A tryptophan sits at one edge of this binding site, offering a broad aromatic face among loops and short strands dotted with prolines and charged side chains. The target is an L,D-transpeptidase family protein from Kordiimonadales, possibly a single domain of it, and the binder is a helical, 63-residue minibinder. All structures and outcomes here are computed, not measured, and real binding may differ.

Target: MTHWTVTQSIENPTTALMEGPLFKAKCSSGKKGFIPHLDGKEGDQMTPAGTYTVRQVFYRPDRISHPHTKVKIDPLSPDLGWCDDPHHKFYNKLVRLPFSSSHEKLWREDHVYDIIVVISHNDDPVVPFAGSAVFMHLARDDFSPTEGCIAMRLDSMLKFLSMVSVEDPLHFIAS

Starting binder: MTREERIREAIRELEELKEPLMRSLEEDRRRGDGPANRGRQTRKINAIVAVETAIMLLREALA

This is the structural model for those sequences.
């Protein structure tokens, strides 16, 4: 069991540093900073501080070679979405498209979802309005802030995936 | 051949099929964004996703 930390930067609150054994990676985080996960709300643009585990990984098989990982991993497809309607029974769950309620399309034109790491935020049990679609994914070139996700460069993400296990705690820590 | 050996052979054949699809898609992406080219890209993307999904399901069957 390896402990991973993502610690909000004091000097730049929309960036963070992810650390583990022989691992350091610059990350971008929520544009409004971090919030304790119990205080988080859908659409707050904040990264929920707390302890999580990795549930599943998706990758663009048309863009990324199959990542080496011990975690459950599946190819992404154009018909996958993520429900963010806080009233829906599938709130904060993977859904098939077309989907009649509010959702994100996971097959994007940009590169940020070329790898998606689903973590255990608000998923067992799902609490309505407590937040959805808090992933780890790829950063934009300028490391611009996210809507609450943790984002890093591709090379860092691939290294993390090669080391992580489903038992490993991921600690998202506010400064 | 055993069932396991046939599954491994199918995986190998699917991996070999995927390589030219990836190469052909990359060629289309260099040509630009006309509607006919986007249609060709979409068909190749769907094929790549289907091949990759089949490989993953076959690997699960060996586990």

Each variant is built on the current lead, initially the starting binder, and compared with it.

On the binder's second helix, E52 hydrogen-bonds to target Y59 and packs against it, P61 and P75, while M56 rests on target H66. Are E52A and M56S together likely to hurt the interaction?

Prediction: No, they should help greatly, and this becomes the current lead. A52 still touches both prolines, S56 hydrogen-bonds to target D74 and meets P75, and binder I48 gains target D62. Smaller side chains may let the helix settle closer, though neither replacement can be credited alone.

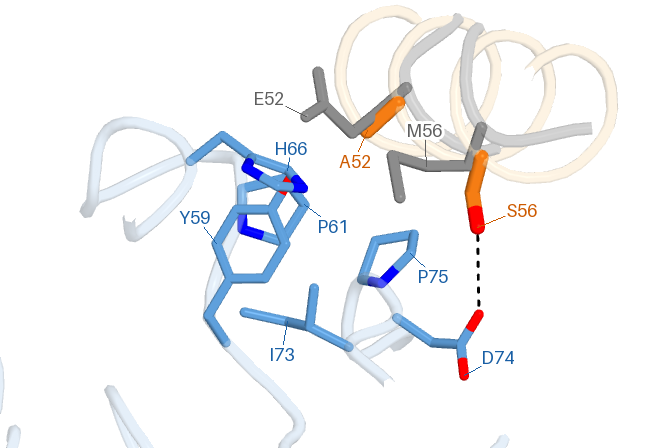
E52A and M56S near target Y59, P61, H66, D74 and P75, with old side chains gray, new ones orange and target residues blue. Each close-up shows one of several predicted models, with close polar atoms joined by dashes; the text follows the consensus of the predictions, so the two can differ.

Binder R59 hydrogen-bonds to target H66. Is binding preserved in the R59F variant?

Prediction: Preserved and improved, so R59F joins the lead. The phenylalanine packs on H66, plausibly a good match of ring against ring. Binder K18, M22 and I45 gain contacts with target P61, R63 and P78 respectively, while binder R29 and S56 give up hydrogen bonds to target D62 and D74.

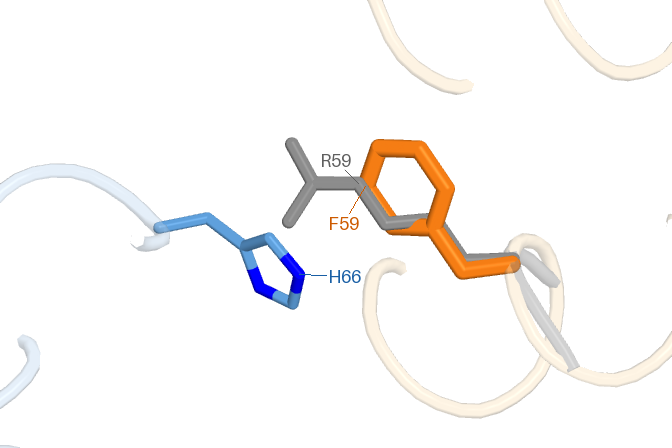
R59F beside target H66, with the old binder laid onto the new pose.

Binder I45 lies against target P78 and W107. Is I45Q likely to make the binder stickier?

Prediction: No, likely far less sticky. Glutamine reaches W107 but not P78, and its polar amide is probably a poor substitute for hydrocarbon beside these rings.

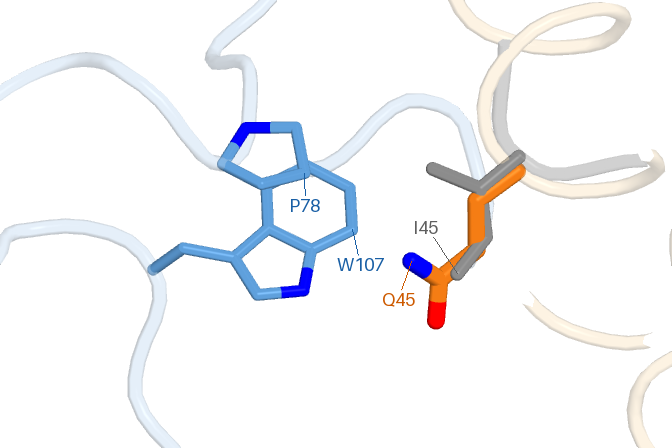
I45Q near target P78 and W107.

Binder L25, on the first helix, grazes target D62, and S56 now hydrogen-bonds to the backbone of target I73. Would L25R with S56I hurt the interaction?

Prediction: Yes, likely badly. No reliable placement emerges for the binder. Isoleucine cannot make serine's side-chain hydrogen bond, and arginine adds charge near target R60 and R63, so either could be responsible.

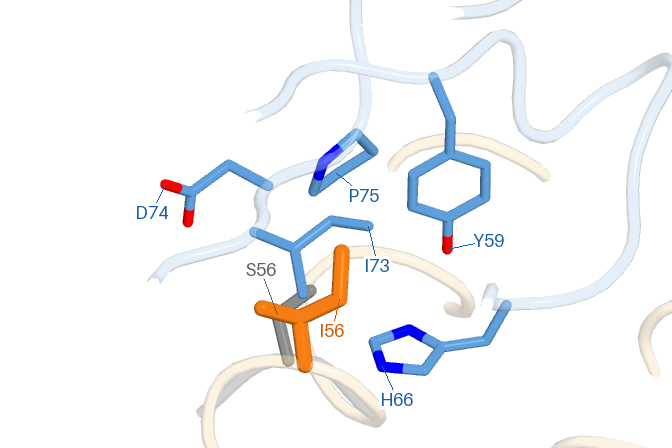
S56I near target I73, D74 and P75, with the variant laid onto the earlier pose.

Binder A52 nestles against target P61 and P75, and I55 against target H66. Does binding survive A52M with I55S?

Prediction: No, it is greatly reduced. The binder shifts, M52 keeps only P75, and S55 finds no lasting partner. Binder M22, I45 and I48 lose contacts too. Methionine may be too bulky here, while serine removes a nonpolar surface.

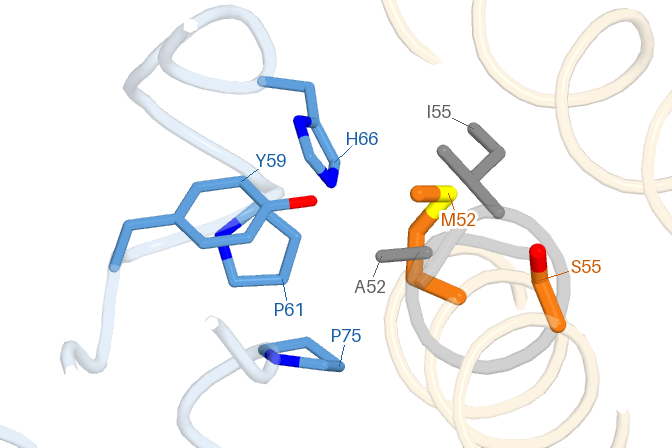
A52M and I55S near target Y59, P61, H66 and P75.

Binder E15, on the first helix, only brushes target H66. Might E15A make the binder stickier?

Prediction: No, likely much less sticky, with no dependable bound arrangement. So faint a contact does not explain so large a loss.

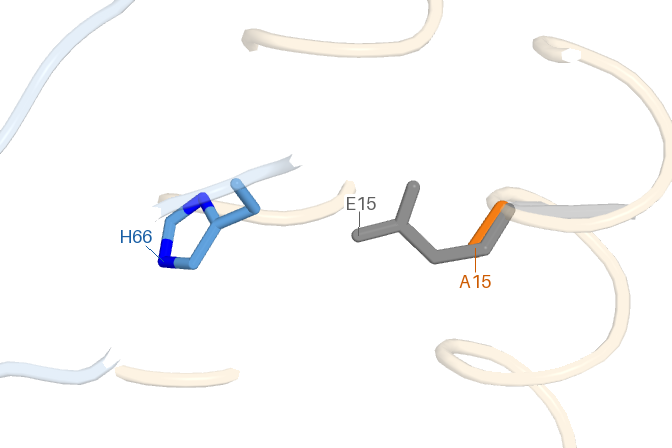
E15A near target H66, with the variant laid onto the earlier pose.

Leucine offers more bulk at the same glutamate, on the fringe of target H66. Is E15L likely to hurt?

Prediction: Yes, severely. The binder's position is again uncertain. Since small and large nonpolar residues fare alike, the glutamate's charge or polarity may be what matters.

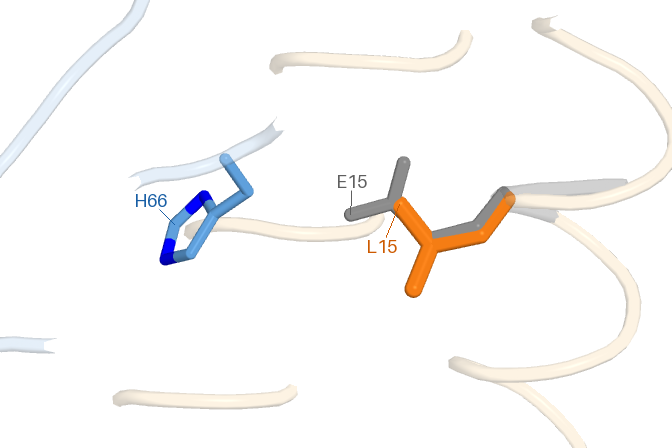
E15L near target H66, with the variant laid onto the earlier pose.

With binder E15 skimming target H66 and I45 covering target P78 and W107, is binding preserved when E15L is paired with I45A?

Prediction: No, it falls sharply, and no convincing complex forms. E15L does that by itself, so the effect of I45A cannot be read.

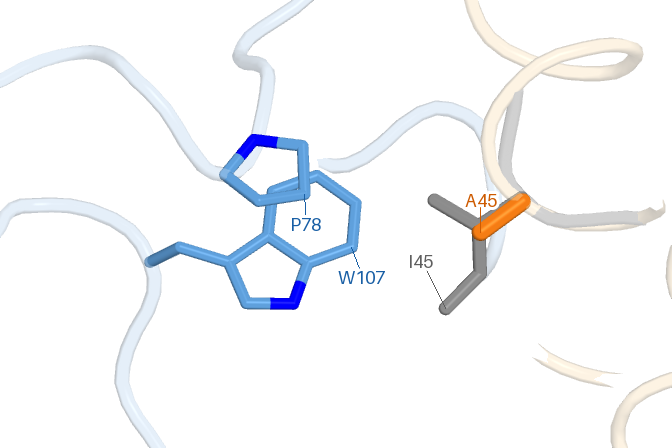
I45A near target P78 and W107, with the variant laid onto the earlier pose.

Binder R29 forms a salt bridge with target D62, close to the positive R60 and R63. Binder E60 pairs with target K72, close to the negative D74. Are R29K and E60M likely to add stickiness?

Prediction: No, the binder is likely less sticky. Neither new residue holds a contact, and binder S56 lets go of target I73, although E15 gains a hydrogen bond to target H66's backbone. The salt bridges may be worth more than the nearby repulsion costs.

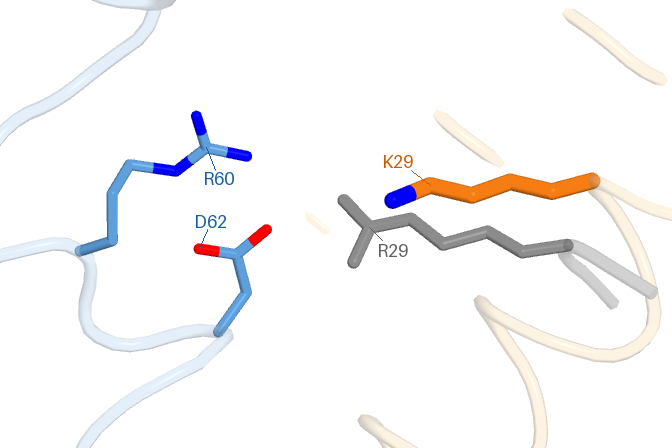
R29K near target R60 and D62.

Binder L25 lightly touches target D62, and F59 leans on target H66. Would L25N with F59L harm the interaction?

Prediction: Yes, it likely suffers. Both new residues keep those contacts, but binder I55 leaves H66 and binder R29 loses its salt bridge. Either replacement might be loosening its neighbours.

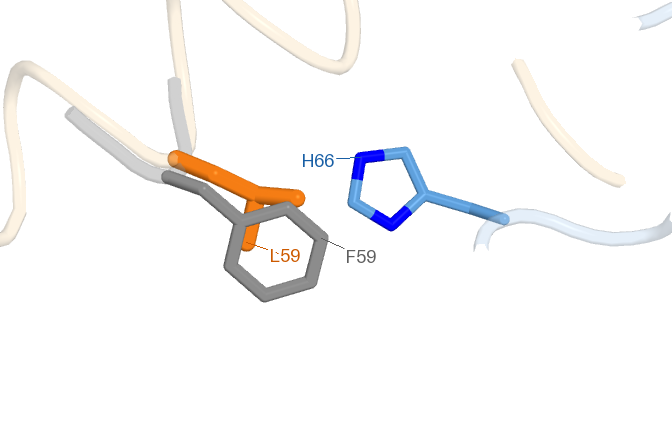
F59L beside target H66.

Binder K18 donates a hydrogen bond to the backbone of target P61. Is binding preserved in K18L?

Prediction: No, it is much reduced. The binder docks differently, with L18 just reaching target H3 and H171. Leucine's side chain cannot donate that bond, which may help fix the original position.

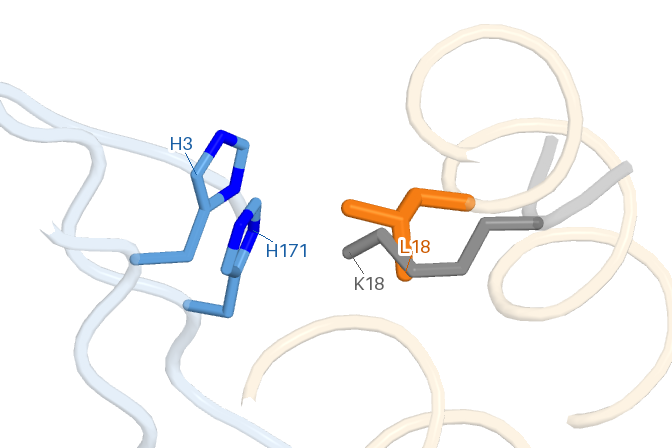
K18L near target H3 and H171, with the old binder laid onto the new pose.

Binder M22 lies along target D62 and R63. Is M22Y likely to be stickier?

Prediction: No, likely far less so. The binder relocates, and Y22 meets target R153. A rigid ring may not fit where flexible methionine follows the loop.

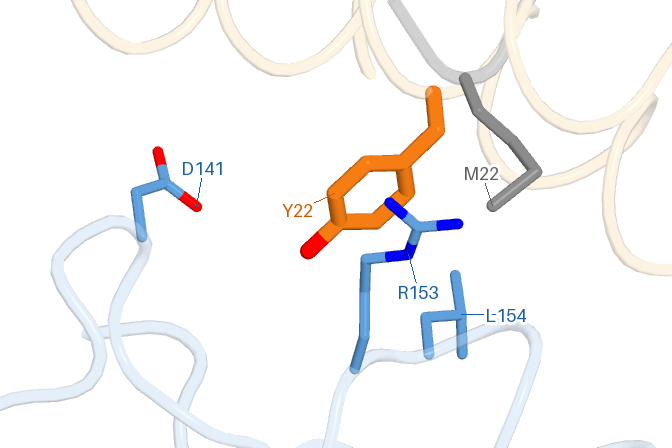
M22Y near target D141, R153 and L154, with the old binder laid onto the new pose.

Binder N46 has no regular partner, while F59 packs on target H66. Are N46M and F59R likely to hurt?

Prediction: Yes, considerably. M46 reaches target P78, and R59 both packs on and hydrogen-bonds to H66. Other contacts rearrange, with binder K18, M22 and I45 losing those that arrived with R59F. That points toward the returning arginine, though N46M may contribute.

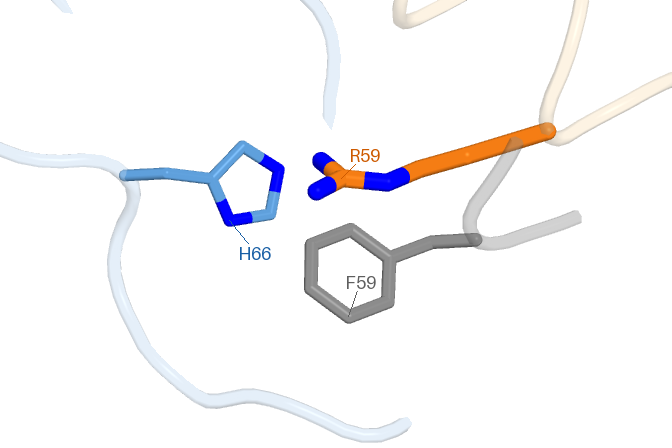
F59R beside target H66.

Binder I55 also rests on target H66. Is binding preserved with I55S alone?

Prediction: No, it is reduced. Serine seems too short to reach H66. Binder K18 switches from target P61 to Y59 and S56 bonds to target D74, while M22 and I45 shed contacts. The loss is milder than with A52M included, suggesting that methionine carries its own cost.

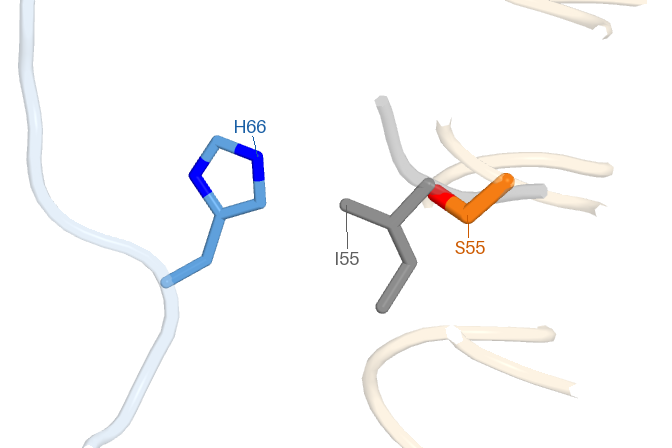
I55S near target H66.

Binder K18 bonds to the backbone of target P61, and binder E60 pairs with target K72. Could K18L with E60K make the binder stickier?

Prediction: No, likely much less sticky. It settles elsewhere, with L18 on target H171 and K60 on target P21. K18L alone also displaces it, so the charge reversal's share is unclear.

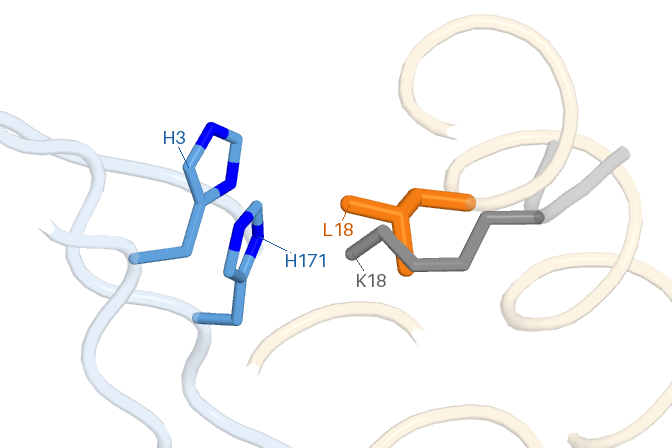
K18L near target H3 and H171, with the old binder laid onto the new pose.

Binder E15 sits at the edge of target H66, and R29 bridges to target D62. Is E15V with R29H likely to hurt?

Prediction: Yes, heavily, leaving no trustworthy placement. This fits the other nonpolar replacements of E15, though a shorter, mostly neutral histidine would probably also weaken the salt bridge.

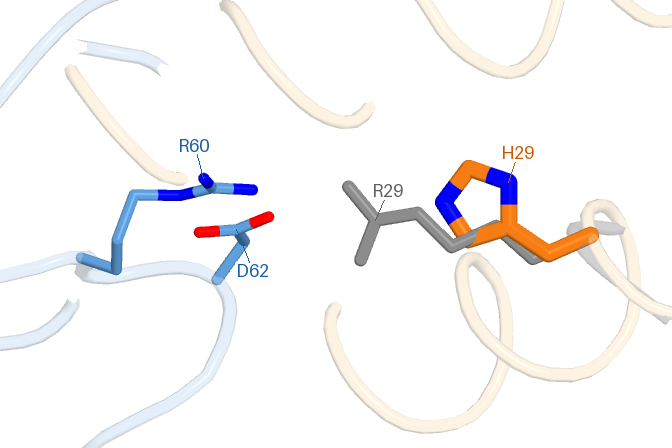
R29H near target R60 and D62, with the variant laid onto the earlier pose.

Binder K18 hydrogen-bonds to target P61's backbone, and V49 touches target S77. Is binding preserved with K18H and V49I?

Prediction: Preserved and improved, making this the current lead. H18 keeps the hydrogen bond and also packs on P61, while I49 extends to target W107, although binder I45 loses target P78. Both replacements seem to add packing while retaining the old role, and their shares cannot be separated.

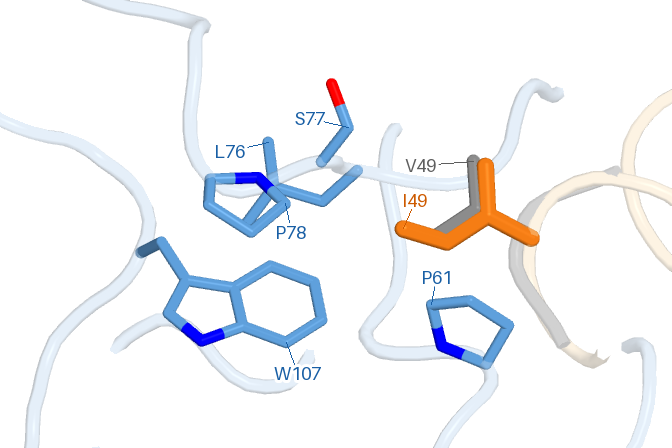
K18H and V49I, shown around position 49 with target P61, S77, P78 and W107.

Binder T42 makes no consistent contact with the target. Is T42S likely to make the binder stickier?

Prediction: No, likely unchanged, and the lead keeps its threonine. Serine stays clear of the target too, so the missing methyl probably matters little.

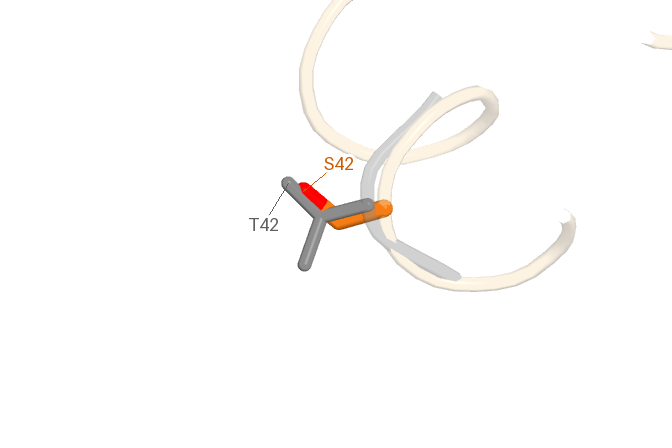
T42S, with no target residue close enough to draw.

The best design overall carries K18H, V49I, E52A, M56S and R59F. Its modelled interface is confident, and it is predicted to bind far better than the start.

Final binder: MTREERIREAIRELEELHEPLMRSLEEDRRRGDGPANRGRQTRKINAIIAVATAISLLFEALA

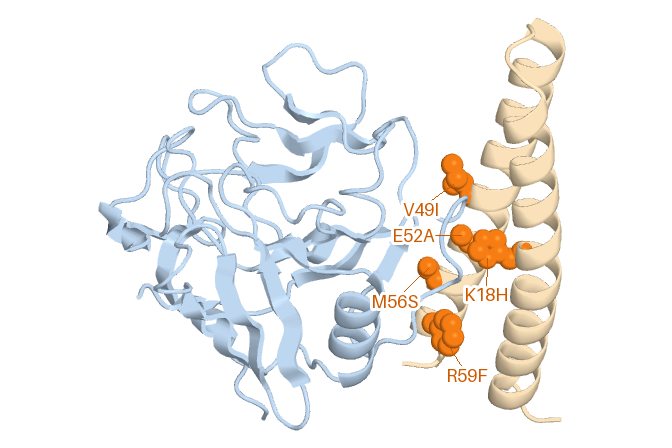
The final complex, with the target pale blue, the binder pale orange and side chains that differ from the start as orange spheres.

The predictions favor nonpolar cover for this target's rings: binder I45 and I49 on target W107, and binder I55 and an aromatic F59 on target H66. Between these patches they favor small side chains, with binder A52 against target P61 and P75, and S56 bonding to target I73's backbone.

Along the target loop from P61 to S65, they favor a hydrogen-bond donor such as histidine at binder position 18 and a flexible methionine at 22, with binder L25 and I48 packing on target D62 and binder E19 bonding to target S65. Binder R29 and E60 supply salt bridges to target D62 and K72, and E15 appears worth keeping despite its faint contact. The predictions disfavor nonpolar residues at binder positions 15 and 18, tyrosine at 22, polar replacements at 45 and 55 and, less certainly, added bulk at 52 and 56.